# Reading a Binder's Interface, One Mutation at a Time

The target is a bacterial DUF7448 domain-containing protein.

Target sequence: MLGVGVMIQSLFGNEETVNAVKSALGKTIETVKLEDNELLFKFTDGTGLKMFDDGQSCCEDRYMRTDDDLSDFEGATLLDFELKDAPTMEDEYGDHEIQFLDVKTSNGVFQMANHNEHNGYYGGFCIVARSF

Starting binder, the first parent: NGEVSVEEIEALLQKLAAYFDDDPKIQKAFQKYKKAIEDKNASRRELRRAGIELLIKFYERLTKHDEKDEEVIRDIERFQEYMKKFIRQRQQ

Structure prediction before any mutation:
């Protein structure tokens, strides 16, 4: 349902993601970029965080996009993440699902759009985070 | 009924454009969709692609700005229903 958000650190059943996010909050972003459908942070303390959809299967196409200029947020403090759903766009040609990832920083919010195009037998999102 | 005219879609689009008159990304997507529905030769796939692109821009704006105006949300839902009907009306 549109407008209902979930803070990532409140997700149950994904301890690795919750722990990675918690360890990254409060750090200063040195670089942030989108490569190969992964959102990659490098922090000024030398640690990193990557976020991606770990649920890709056959017969669906999962990908991440953004309209924001991520370089505008380099130097900002990472404050929080929130996942927000949009209504499924479904018709006789298939389903197109979107889940937004809002990244809250001291310089404002940037947004990633996670997409899943499928034929109706698959769906959902598995947005995860990993330290590196 | 089960049909929707270009005029009906464009009237709804004008309402939506007024809600988002400060958003150049939405305005660009509006113009693309408007051209697609006005083109009698546009295929169902072309209409679908342009419509989905516009819906994505609406949902990006709504979620990023935490829009809670029920009228805006209802009009976007109506637009989605109108675009689906218009695509079905197109014979190709």
């Amino acid at each position: 349902m549109l407008g209902v958000g979930v803070m990532i650190q409140s997700l149950f059943g994904n301890e690795e993601t919750v722990n990675a996010v918690k360890s990254a909050l409060g750090k200063t972003i040195e670089t942030v970029k989108l490569e190969d459908n992964e959102l990659l942070f490098k922090f000024t303390d030398g640690t990193g965080l990557k976020m991606f959809d770990d649920g890709q299967s056959c017969c669906e196409d999962r990908y991440m996009r953004t309209d924001d200029d991520l370089s505008d947020f380099e130097g900002a403090t990472l404050l929080d993440f929130e996942l927000k759903d949009a209504p499924t766009m479904e018709d006789e040609y298939g389903d197109h699902e979107i889940q937004f990832l809002d990244v809250k920083t001291s310089n404002g919010v940037f947004q990633m759009a996670n997409h899943n195009e499928h034929n109706g037998y698959y769906g959902g999102f598995c947005i995860v985070a990993r330290s590196f | 009924n089960g049909e929707v005219s270009v005029e009906e879609i464009e009237a709804l689009l004008q309402k939506l454009a007024a809600y988002f008159d400060d958003d150049p990304k939405i305005q660009k997507a509006f113009q693309k969709y408007k051209k697609a529905i006005e083109d009698k030769n546009a295929s169902r796939r072309e209409l679908r692609r342009a419509g989905i692109e516009l819906l994505i821009k609406f949902y990006e704006r709504l979620t990023k700005h935490d829009e809670k105006d029920e009228e805006v949300i209802r009009d976007i839902e109506r637009f989605q229903e109108y675009m689906k009907k218009f695509i079905r009306q197109r014979q190709q």

The structures and outcomes described here are all computed by a prediction model, not measured, and may not reflect real binding.

## Helix 3 across the target, from Glu92 to Lys84

What happens with lysine in place of Arg44? This binder residue, on helix 3, forms a salt bridge with the target's Glu92 and rests against the target's Tyr93. The mutant ranks level with the parent, which stays as it is. Lys44 keeps both contacts, probably because either side chain brings a positive charge to Glu92.

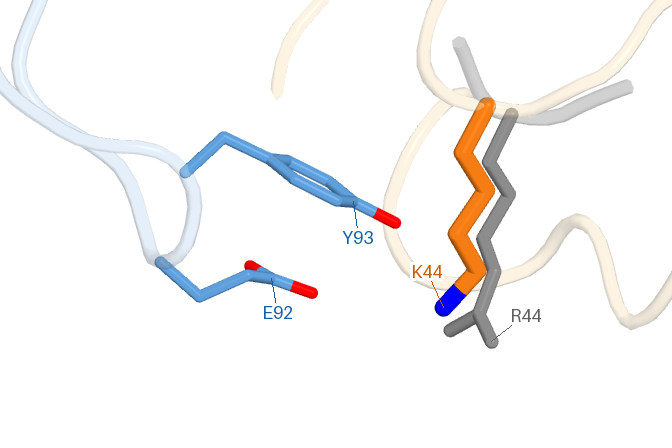
Lysine in place of Arg44 beside the target's Glu92 and Tyr93, with the old side chain gray, the new one orange and the target blue. In every panel, a dashed line is a polar contact in that particular model; the text goes by what most predictions agree on, which may be fewer bonds.

Next, two mutations on the same helix: valine in place of Lys57 and phenylalanine in place of Thr63. Lys57 forms a salt bridge with the target's Asp67. Thr63 lies against the target's Lys84 and Phe100, hydrogen-bonds to Gln111, and makes a backbone hydrogen bond to Lys84. Can the binder trade this polarity for greasier side chains? The mutant ranks far lower, and the parent is kept. Phe63 holds on to Lys84 and Phe100 and adds Ala86, but its bond to Gln111 is gone. Val57 has no steady contact, and the binder's Lys25 also lets go of Asp67's backbone. Losing the charge opposite Asp67 may be part of the cost, though the two mutations can't be separated.

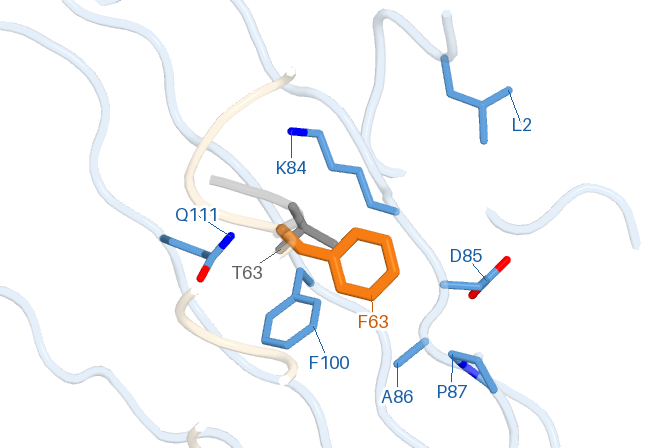
Phenylalanine in place of Thr63, with target residues including Lys84, Ala86, Phe100 and Gln111.

Would a different aromatic ring do at position 63? Here tyrosine replaces Thr63, and serine replaces Lys64, the neighbor that forms a salt bridge with the target's Asp68 and lies along Gln111. The modelled interface deteriorates badly, so the parent stands. The model finds no placement it trusts, which leaves no new contacts to read. One likely factor is that serine has no charge to offer Asp68, but tyrosine arrived with it and may share the blame.

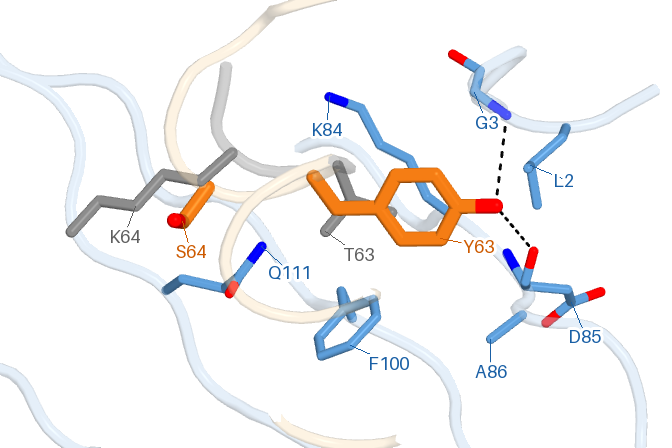
Tyrosine in place of Thr63 and serine in place of Lys64, near target residues including Lys84, Phe100 and Gln111.

How much does one carbon matter? Valine takes the place of Ile52, which touches the target's Met89, and aspartate takes the place of Glu60, which lies against Phe100 with its negative charge close to that of Asp67. Both positions are on helix 3. Binding is predicted to be severely impaired, and the parent remains. Again there is no reliable placement. Aspartate does keep a negative charge in Asp67's neighborhood, but the contacts don't explain so large a drop.

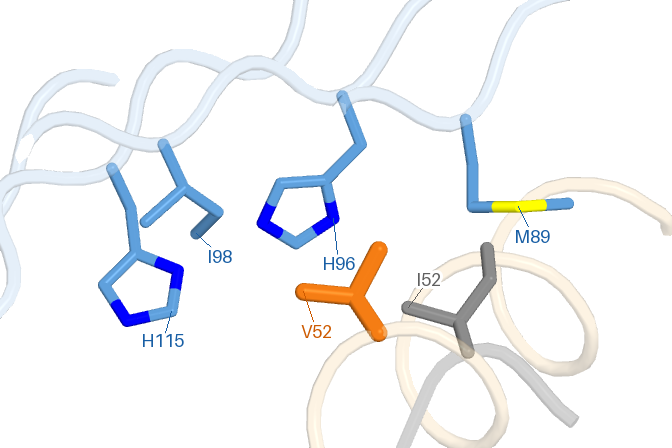
Valine in place of Ile52, with the target's Met89, His96, Ile98 and His115.

## Tyr93, Asp68 and Leu2

What if lysine replaces Arg45 and isoleucine replaces Glu67? Arg45, on helix 3, leans on the target's Tyr93. Glu67, in the loop that follows, has no steady contact with the target. This mutant ranks higher and becomes the new parent. Lys45 still leans on Tyr93, Ile67 still touches nothing steadily, and the hydrogen bond from the binder's Gln80 to the backbone of Thr88 disappears. The contacts don't account for the gain, and neither mutation can claim it.

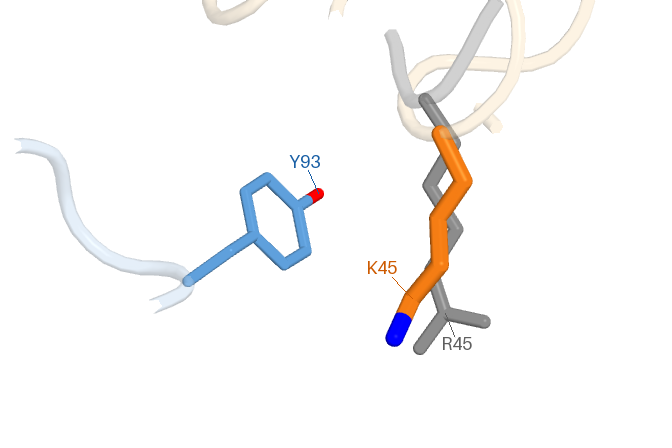
Lysine in place of Arg45, beside the target's Tyr93.

Now three at once: threonine in place of Lys64, histidine in place of Lys84 and lysine in place of Arg88. Lys64 still pairs with the target's Asp68 and lies along Gln111. The binder's Lys84, on helix 4, only grazes the target's Glu90, and Arg88 on the same helix has no steady contact. Is the interface robust to this? It is not, according to the model: the mutant ranks far lower, the parent is retained, and no dependable placement emerges. Removing the charge that faces Asp68 is a plausible contributor, but not an isolated one.

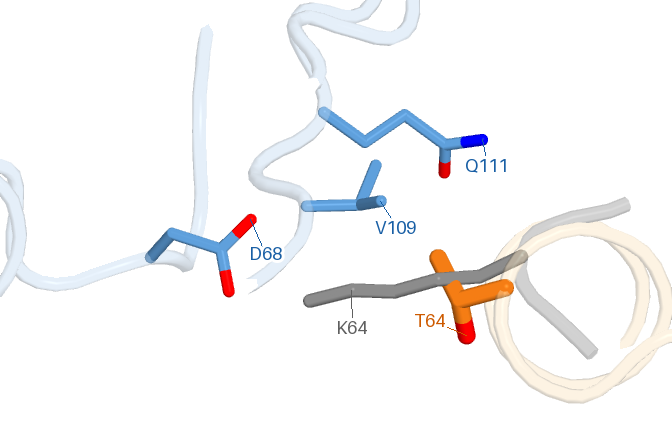
Threonine in place of Lys64, near the target's Asp68, Val109 and Gln111.

Suppose lysine replaces Arg44, arginine replaces Lys57 and tyrosine replaces Leu62, all on helix 3. In this parent Arg44 touches Tyr93 only lightly, Lys57 holds its salt bridge with Asp67, and Leu62 rests on the target's Leu2. Which way does the balance tip? Affinity is expected to fall sharply, so the parent is unchanged. Yet Lys44 sits more fully on Tyr93, and Arg57 keeps the salt bridge. The visible loss is at position 62, where tyrosine makes no steady contact. Its greater bulk may not suit the spot near Leu2, though this mutant alone can't prove it.

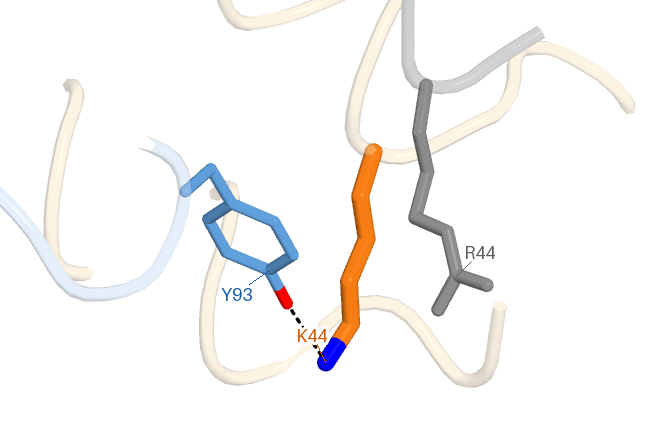
Lysine in place of Arg44, beside the target's Tyr93.

## The ground between Asp67 and Gln111

What does the interface do if a side chain is simply removed? Glycine takes the place of Glu60, which touches Phe100 and holds a negative charge near the target's Asp67. This single mutation is predicted to improve binding, and the mutant becomes the parent. The backbone of Gly60 now hydrogen-bonds to Gln111, Arg61 forms a salt bridge with Asp67, and Ile56 reaches Phe100. Two hydrogen bonds are lost, from Lys25 to Asp67's backbone and from Thr63's backbone to Lys84. Relief from the repulsion between like charges is the likely reason.

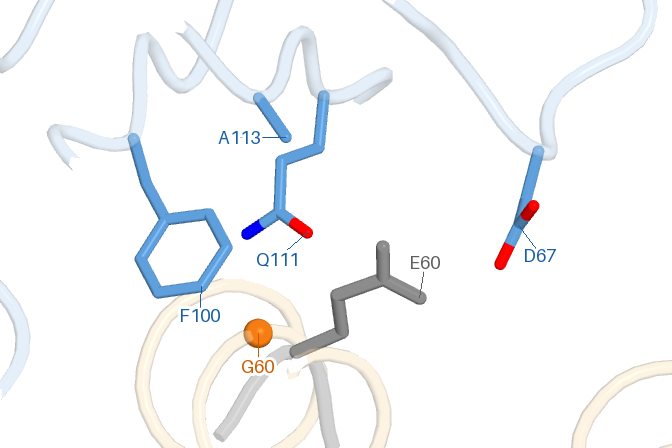
Glycine in place of Glu60, near the target's Asp67, Phe100, Gln111 and Ala113.

Consider asparagine in place of Asp23, arginine in place of Lys57 and arginine in place of Gln80. Asp23, in a loop, has no steady contact; Lys57 pairs with Asp67; Gln80, on helix 4, brushes Pro87, Thr88 and Met89. Do these mutations help together? The modelled interface improves, and this mutant is the next parent. Arg57 keeps the salt bridge and lies more closely against Asp67, while Arg80 hydrogen-bonds to the backbone of Thr88. Elsewhere, Lys25 bonds to the backbone of Thr66, and the binder's Arg49 pairs with Glu117. More positive charge near an acidic target probably helps, but the three shares can't be told apart.

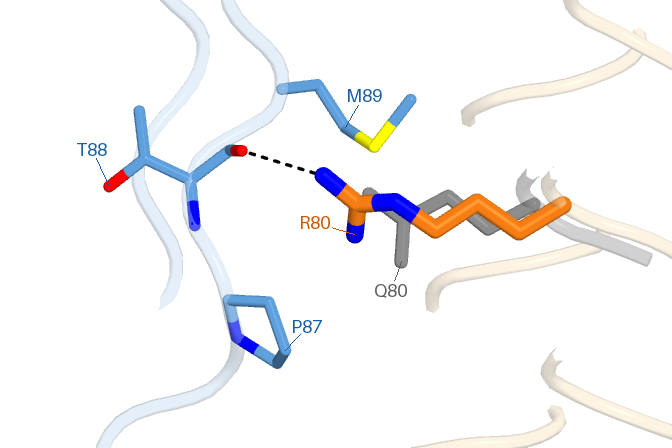
Arginine in place of Gln80, near the target's Pro87, Thr88 and Met89.

Does position 60 have to be bare? Serine replaces Gly60, whose backbone bonds to Gln111, and lysine replaces Arg44, which rests on Tyr93. The pair ranks about even with the parent, which is kept. Ser60 touches Phe100 and hydrogen-bonds to Gln111 through its side chain, and Lys44 stays on Tyr93, although Arg57 loses some of its contact with Asp67. A small, uncharged residue seems tolerable here.

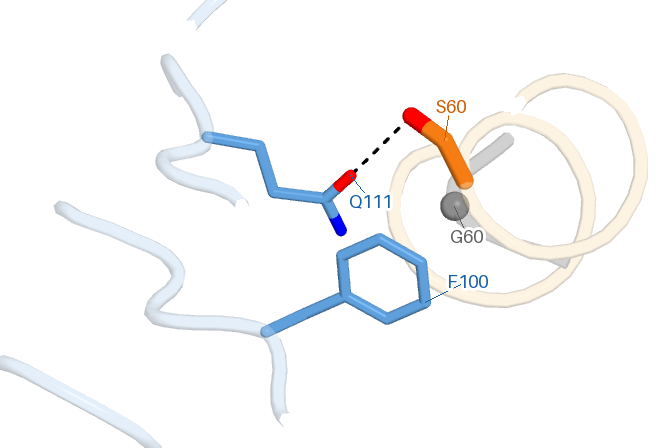
Serine in place of Gly60, near the target's Phe100 and Gln111.

## The Phe100 patch and its polar rim

Can a branched aliphatic side chain stand in for an aromatic one? Isoleucine replaces Tyr59, the helix 3 residue that covers the target's Ala86, Pro87 and Phe100. Alone, this mutation is expected to reduce affinity, and the parent holds its place. Ile59 touches only Phe100, and Arg61 loses its salt bridge with Asp67. The smaller side chain probably covers less of the surface.

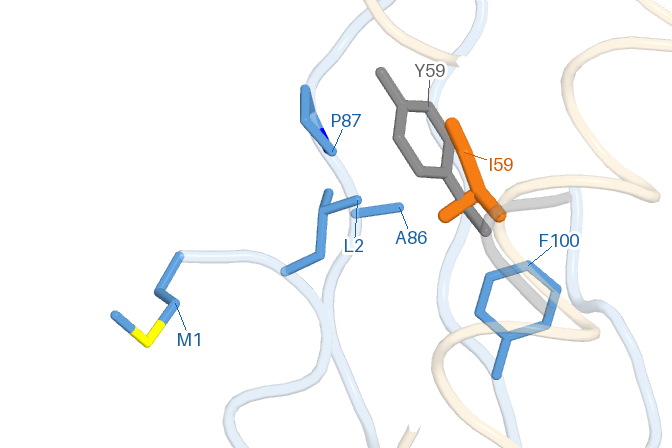
Isoleucine in place of Tyr59, near target residues including Ala86, Pro87 and Phe100.

What if threonine replaces Ile56, glutamine replaces Arg61 and leucine replaces Ile73? Ile56 sits amid His96, Ile98, Phe100 and His115 of the target; Arg61 pairs with Asp67; Ile73, on helix 4, has no steady contact. The mutant ranks lower, leaving the parent in place. Thr56 loses His96, and Gln61 touches nothing steadily. Arg49's salt bridge with Glu117 passes to Arg48, which gives up its bond to Gly94's backbone. Glutamine's lack of charge probably explains the lost pairing with Asp67, but not necessarily the whole decline.

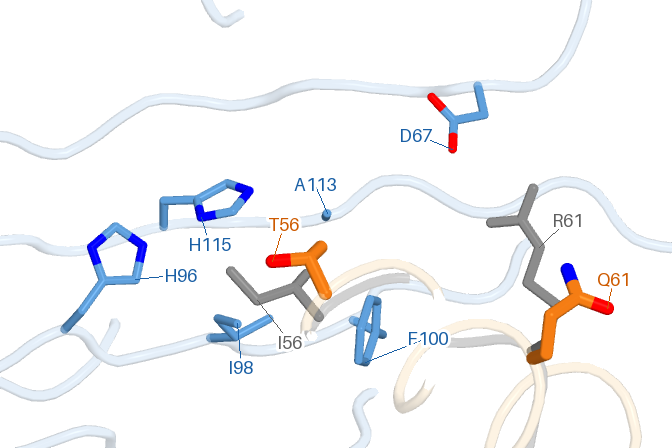
Threonine in place of Ile56 and glutamine in place of Arg61, near target residues including Asp67, Ile98, Phe100 and His115.

Here tyrosine replaces both Ile26 and Arg48, and alanine replaces Ile56. Ile26, on helix 2, brushes Asp67. Arg48 forms a salt bridge with Asp91, lies against Tyr93 and bonds to Gly94's backbone, while Ile56 fills its hydrophobic spot. Can two added rings make up for what leaves? The model says no, by a wide margin, and the parent survives. Tyr48 touches Met89 and Asp91 but has no salt bridge, and Ala56 only skims Ile98, Phe100 and His115. The lost charge at Asp91 is a reasonable suspect among three.

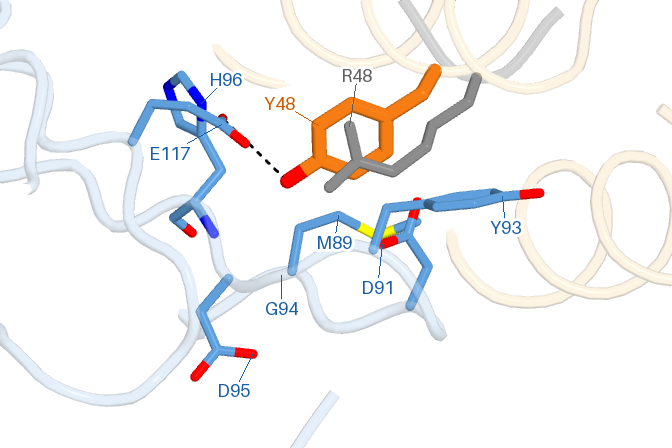
Tyrosine in place of Arg48, near target residues including Met89, Asp91, Tyr93 and Gly94.

And if alanine replaces Arg48 while glutamine replaces Arg57, the partner of Asp67? Binding is predicted to be impaired severely; the parent stays. Ala48 still touches Asp91, and Gln57 hydrogen-bonds to Asp67, but both salt bridges have vanished. Losing two positive charges that face acidic residues fits the result, without showing which matters more.

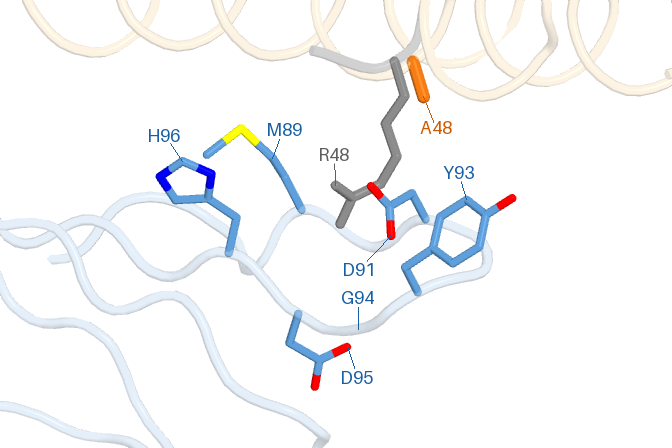
Alanine in place of Arg48, near target residues including Met89, Asp91, Tyr93 and Gly94.

What of a residue that has no steady contact at all? Threonine replaces Lys68, in the loop after helix 3. The ranking hardly moves, and the parent is kept. Thr68 is equally free of the target, which is probably why little changes.

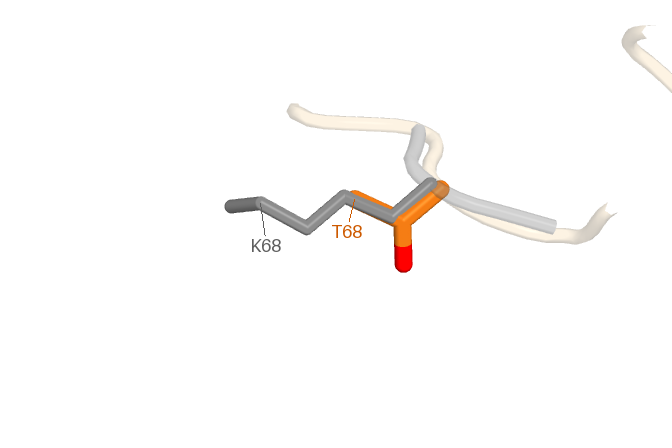
Threonine in place of Lys68, with no target residue close enough to be drawn.

Would more hydrophobic surface help? Phenylalanine replaces both Tyr59 and Lys64, and methionine replaces Ile73. Tyr59 covers Ala86, Pro87 and Phe100; Lys64 pairs with Asp68 and lies on Val109 and Gln111; Ile73 is out of contact. The mutant ranks far lower, and the parent is unchanged. Phe59 keeps its neighbors and adds Met89, while Phe64 stays on Val109 and Gln111 but can't pair with Asp68. That missing charge is the likeliest visible cost, though Lys45 and Ile56 also lose contacts.

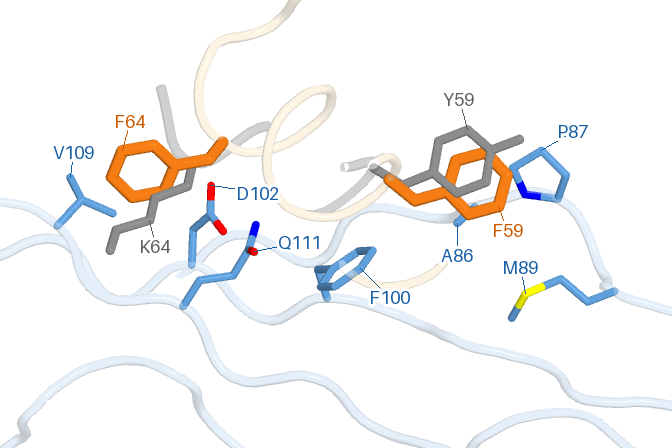
Phenylalanine in place of Tyr59 and Lys64, near target residues including Pro87, Phe100, Val109 and Gln111.

Now alanine replaces Gly60, leucine replaces Thr63 and glutamine replaces Arg80. Gly60 offers its backbone to Gln111, Thr63 touches Lys84 and Phe100 and hydrogen-bonds to Asp102, and Arg80 bonds to Thr88's backbone. Does the trio hold up? It ranks lower, so the parent remains. Ala60 keeps the backbone bond and touches Phe100. Leu63 retains Lys84 and Phe100 but not Asp102, and Gln80 merely brushes Thr88 and Met89. Leucine's nonpolar side chain can't replace the hydrogen bond to Asp102, which may contribute.

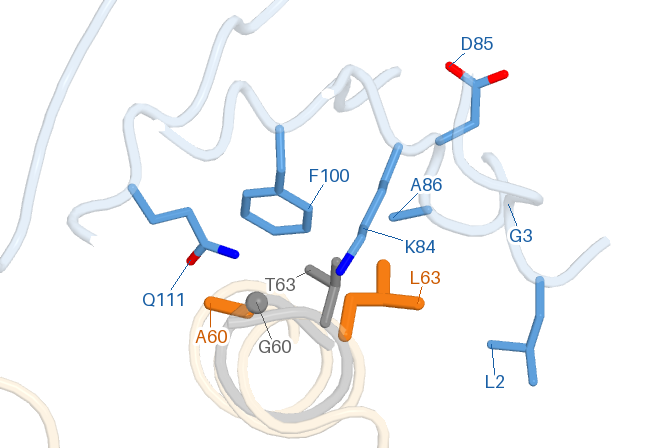
Leucine in place of Thr63 and alanine in place of Gly60, near target residues including Lys84, Phe100 and Gln111.

Can lysine in place of Arg48, tyrosine in place of Ile56 and phenylalanine in place of Arg80 share the load differently? The old residues hold Asp91, Tyr93 and Gly94; the patch from His96 to His115; and Thr88's backbone. The outcome is a near tie, and the parent stays. Lys48 keeps the salt bridge with Asp91 and the bond to Gly94, Tyr56 touches Ile98, Ala113 and His115, and Phe80 moves onto Met89. Keeping the positive charge at position 48 probably helps to hold the balance.

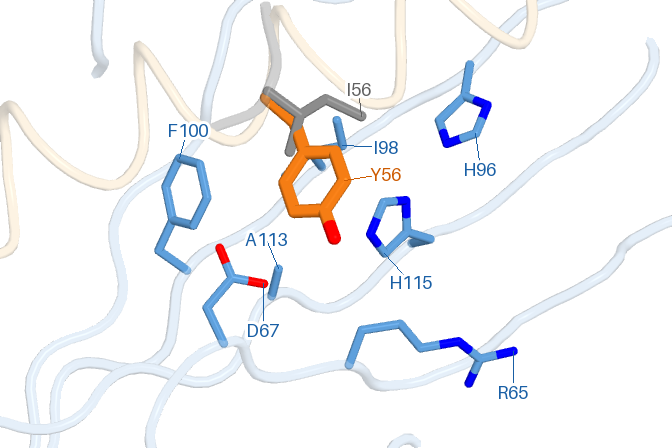
Tyrosine in place of Ile56, near target residues including His96, Ile98, Phe100 and His115.

Finally, does trimming Leu62 to valine matter? In this parent Leu62 no longer has a steady contact with the target. The mutant ranks about the same, and the parent is kept. Val62 makes no steady contact either, which fits the small effect, while Arg61 settles more closely against Asp67.

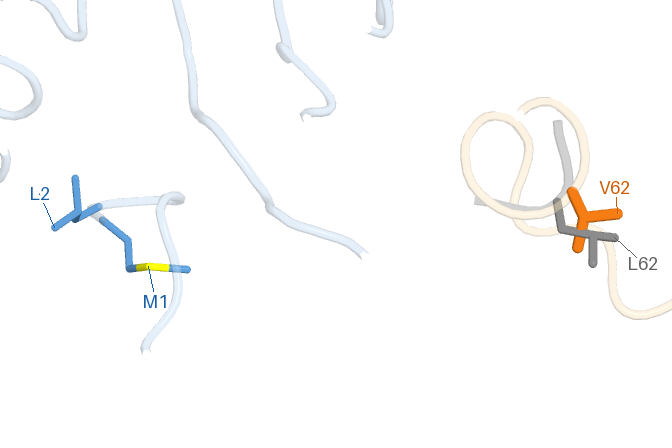
Valine in place of Leu62, near the target's Met1 and Leu2.

## The whole complex

The best design is therefore the last parent, which carries asparagine at 23, lysine at 45, arginine at 57, glycine at 60, isoleucine at 67 and arginine at 80. It ranks far higher than the starting binder, and its modelled interface is a confident one.

Final design: NGEVSVEEIEALLQKLAAYFDDNPKIQKAFQKYKKAIEDKNASRKELRRAGIELLIRFYGRLTKHDIKDEEVIRDIERFREYMKKFIRQRQQ

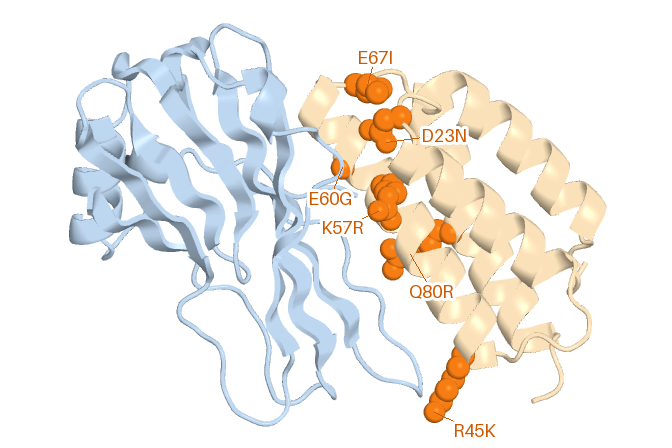
The whole final complex, with the target pale blue, the binder pale orange and the side chains that differ from the start shown as orange spheres.

## What this target wants from a binder

The predictions favor a helix 3 with a greasy center and a positively charged rim. At the center, position 59 wants tyrosine over Ala86, Pro87 and Phe100: isoleucine alone ranks lower. Position 56 suits a large side chain near Ile98 and His115. Isoleucine works and tyrosine holds level in company, while threonine and alanine appear only in losing combinations. Isoleucine at 52, beside Met89, is also worth keeping, though valine was never tested alone.

Around that center, the target's acidic residues favor positive partners: arginine or lysine at 48 for Asp91, either one at 57 for Asp67, and lysine at 64 for Asp68. Every mutant that removes one of these charges ranks far lower, but always with other mutations present. Lysine and arginine both seem acceptable at 44, beside Tyr93.

Position 60 favors something small and uncharged. Glycine clearly outranks glutamate, and serine is tolerated; a negative charge near Asp67 is best avoided. Threonine at 63 is the safe choice, since phenylalanine, tyrosine and leucine all appear in losing mutants, though never alone. Where a residue has no steady contact, as at 68, a change may cost little. Most of all, single mutations teach the most clearly: in a combination, a loss shows that something went wrong, but seldom which change was to blame.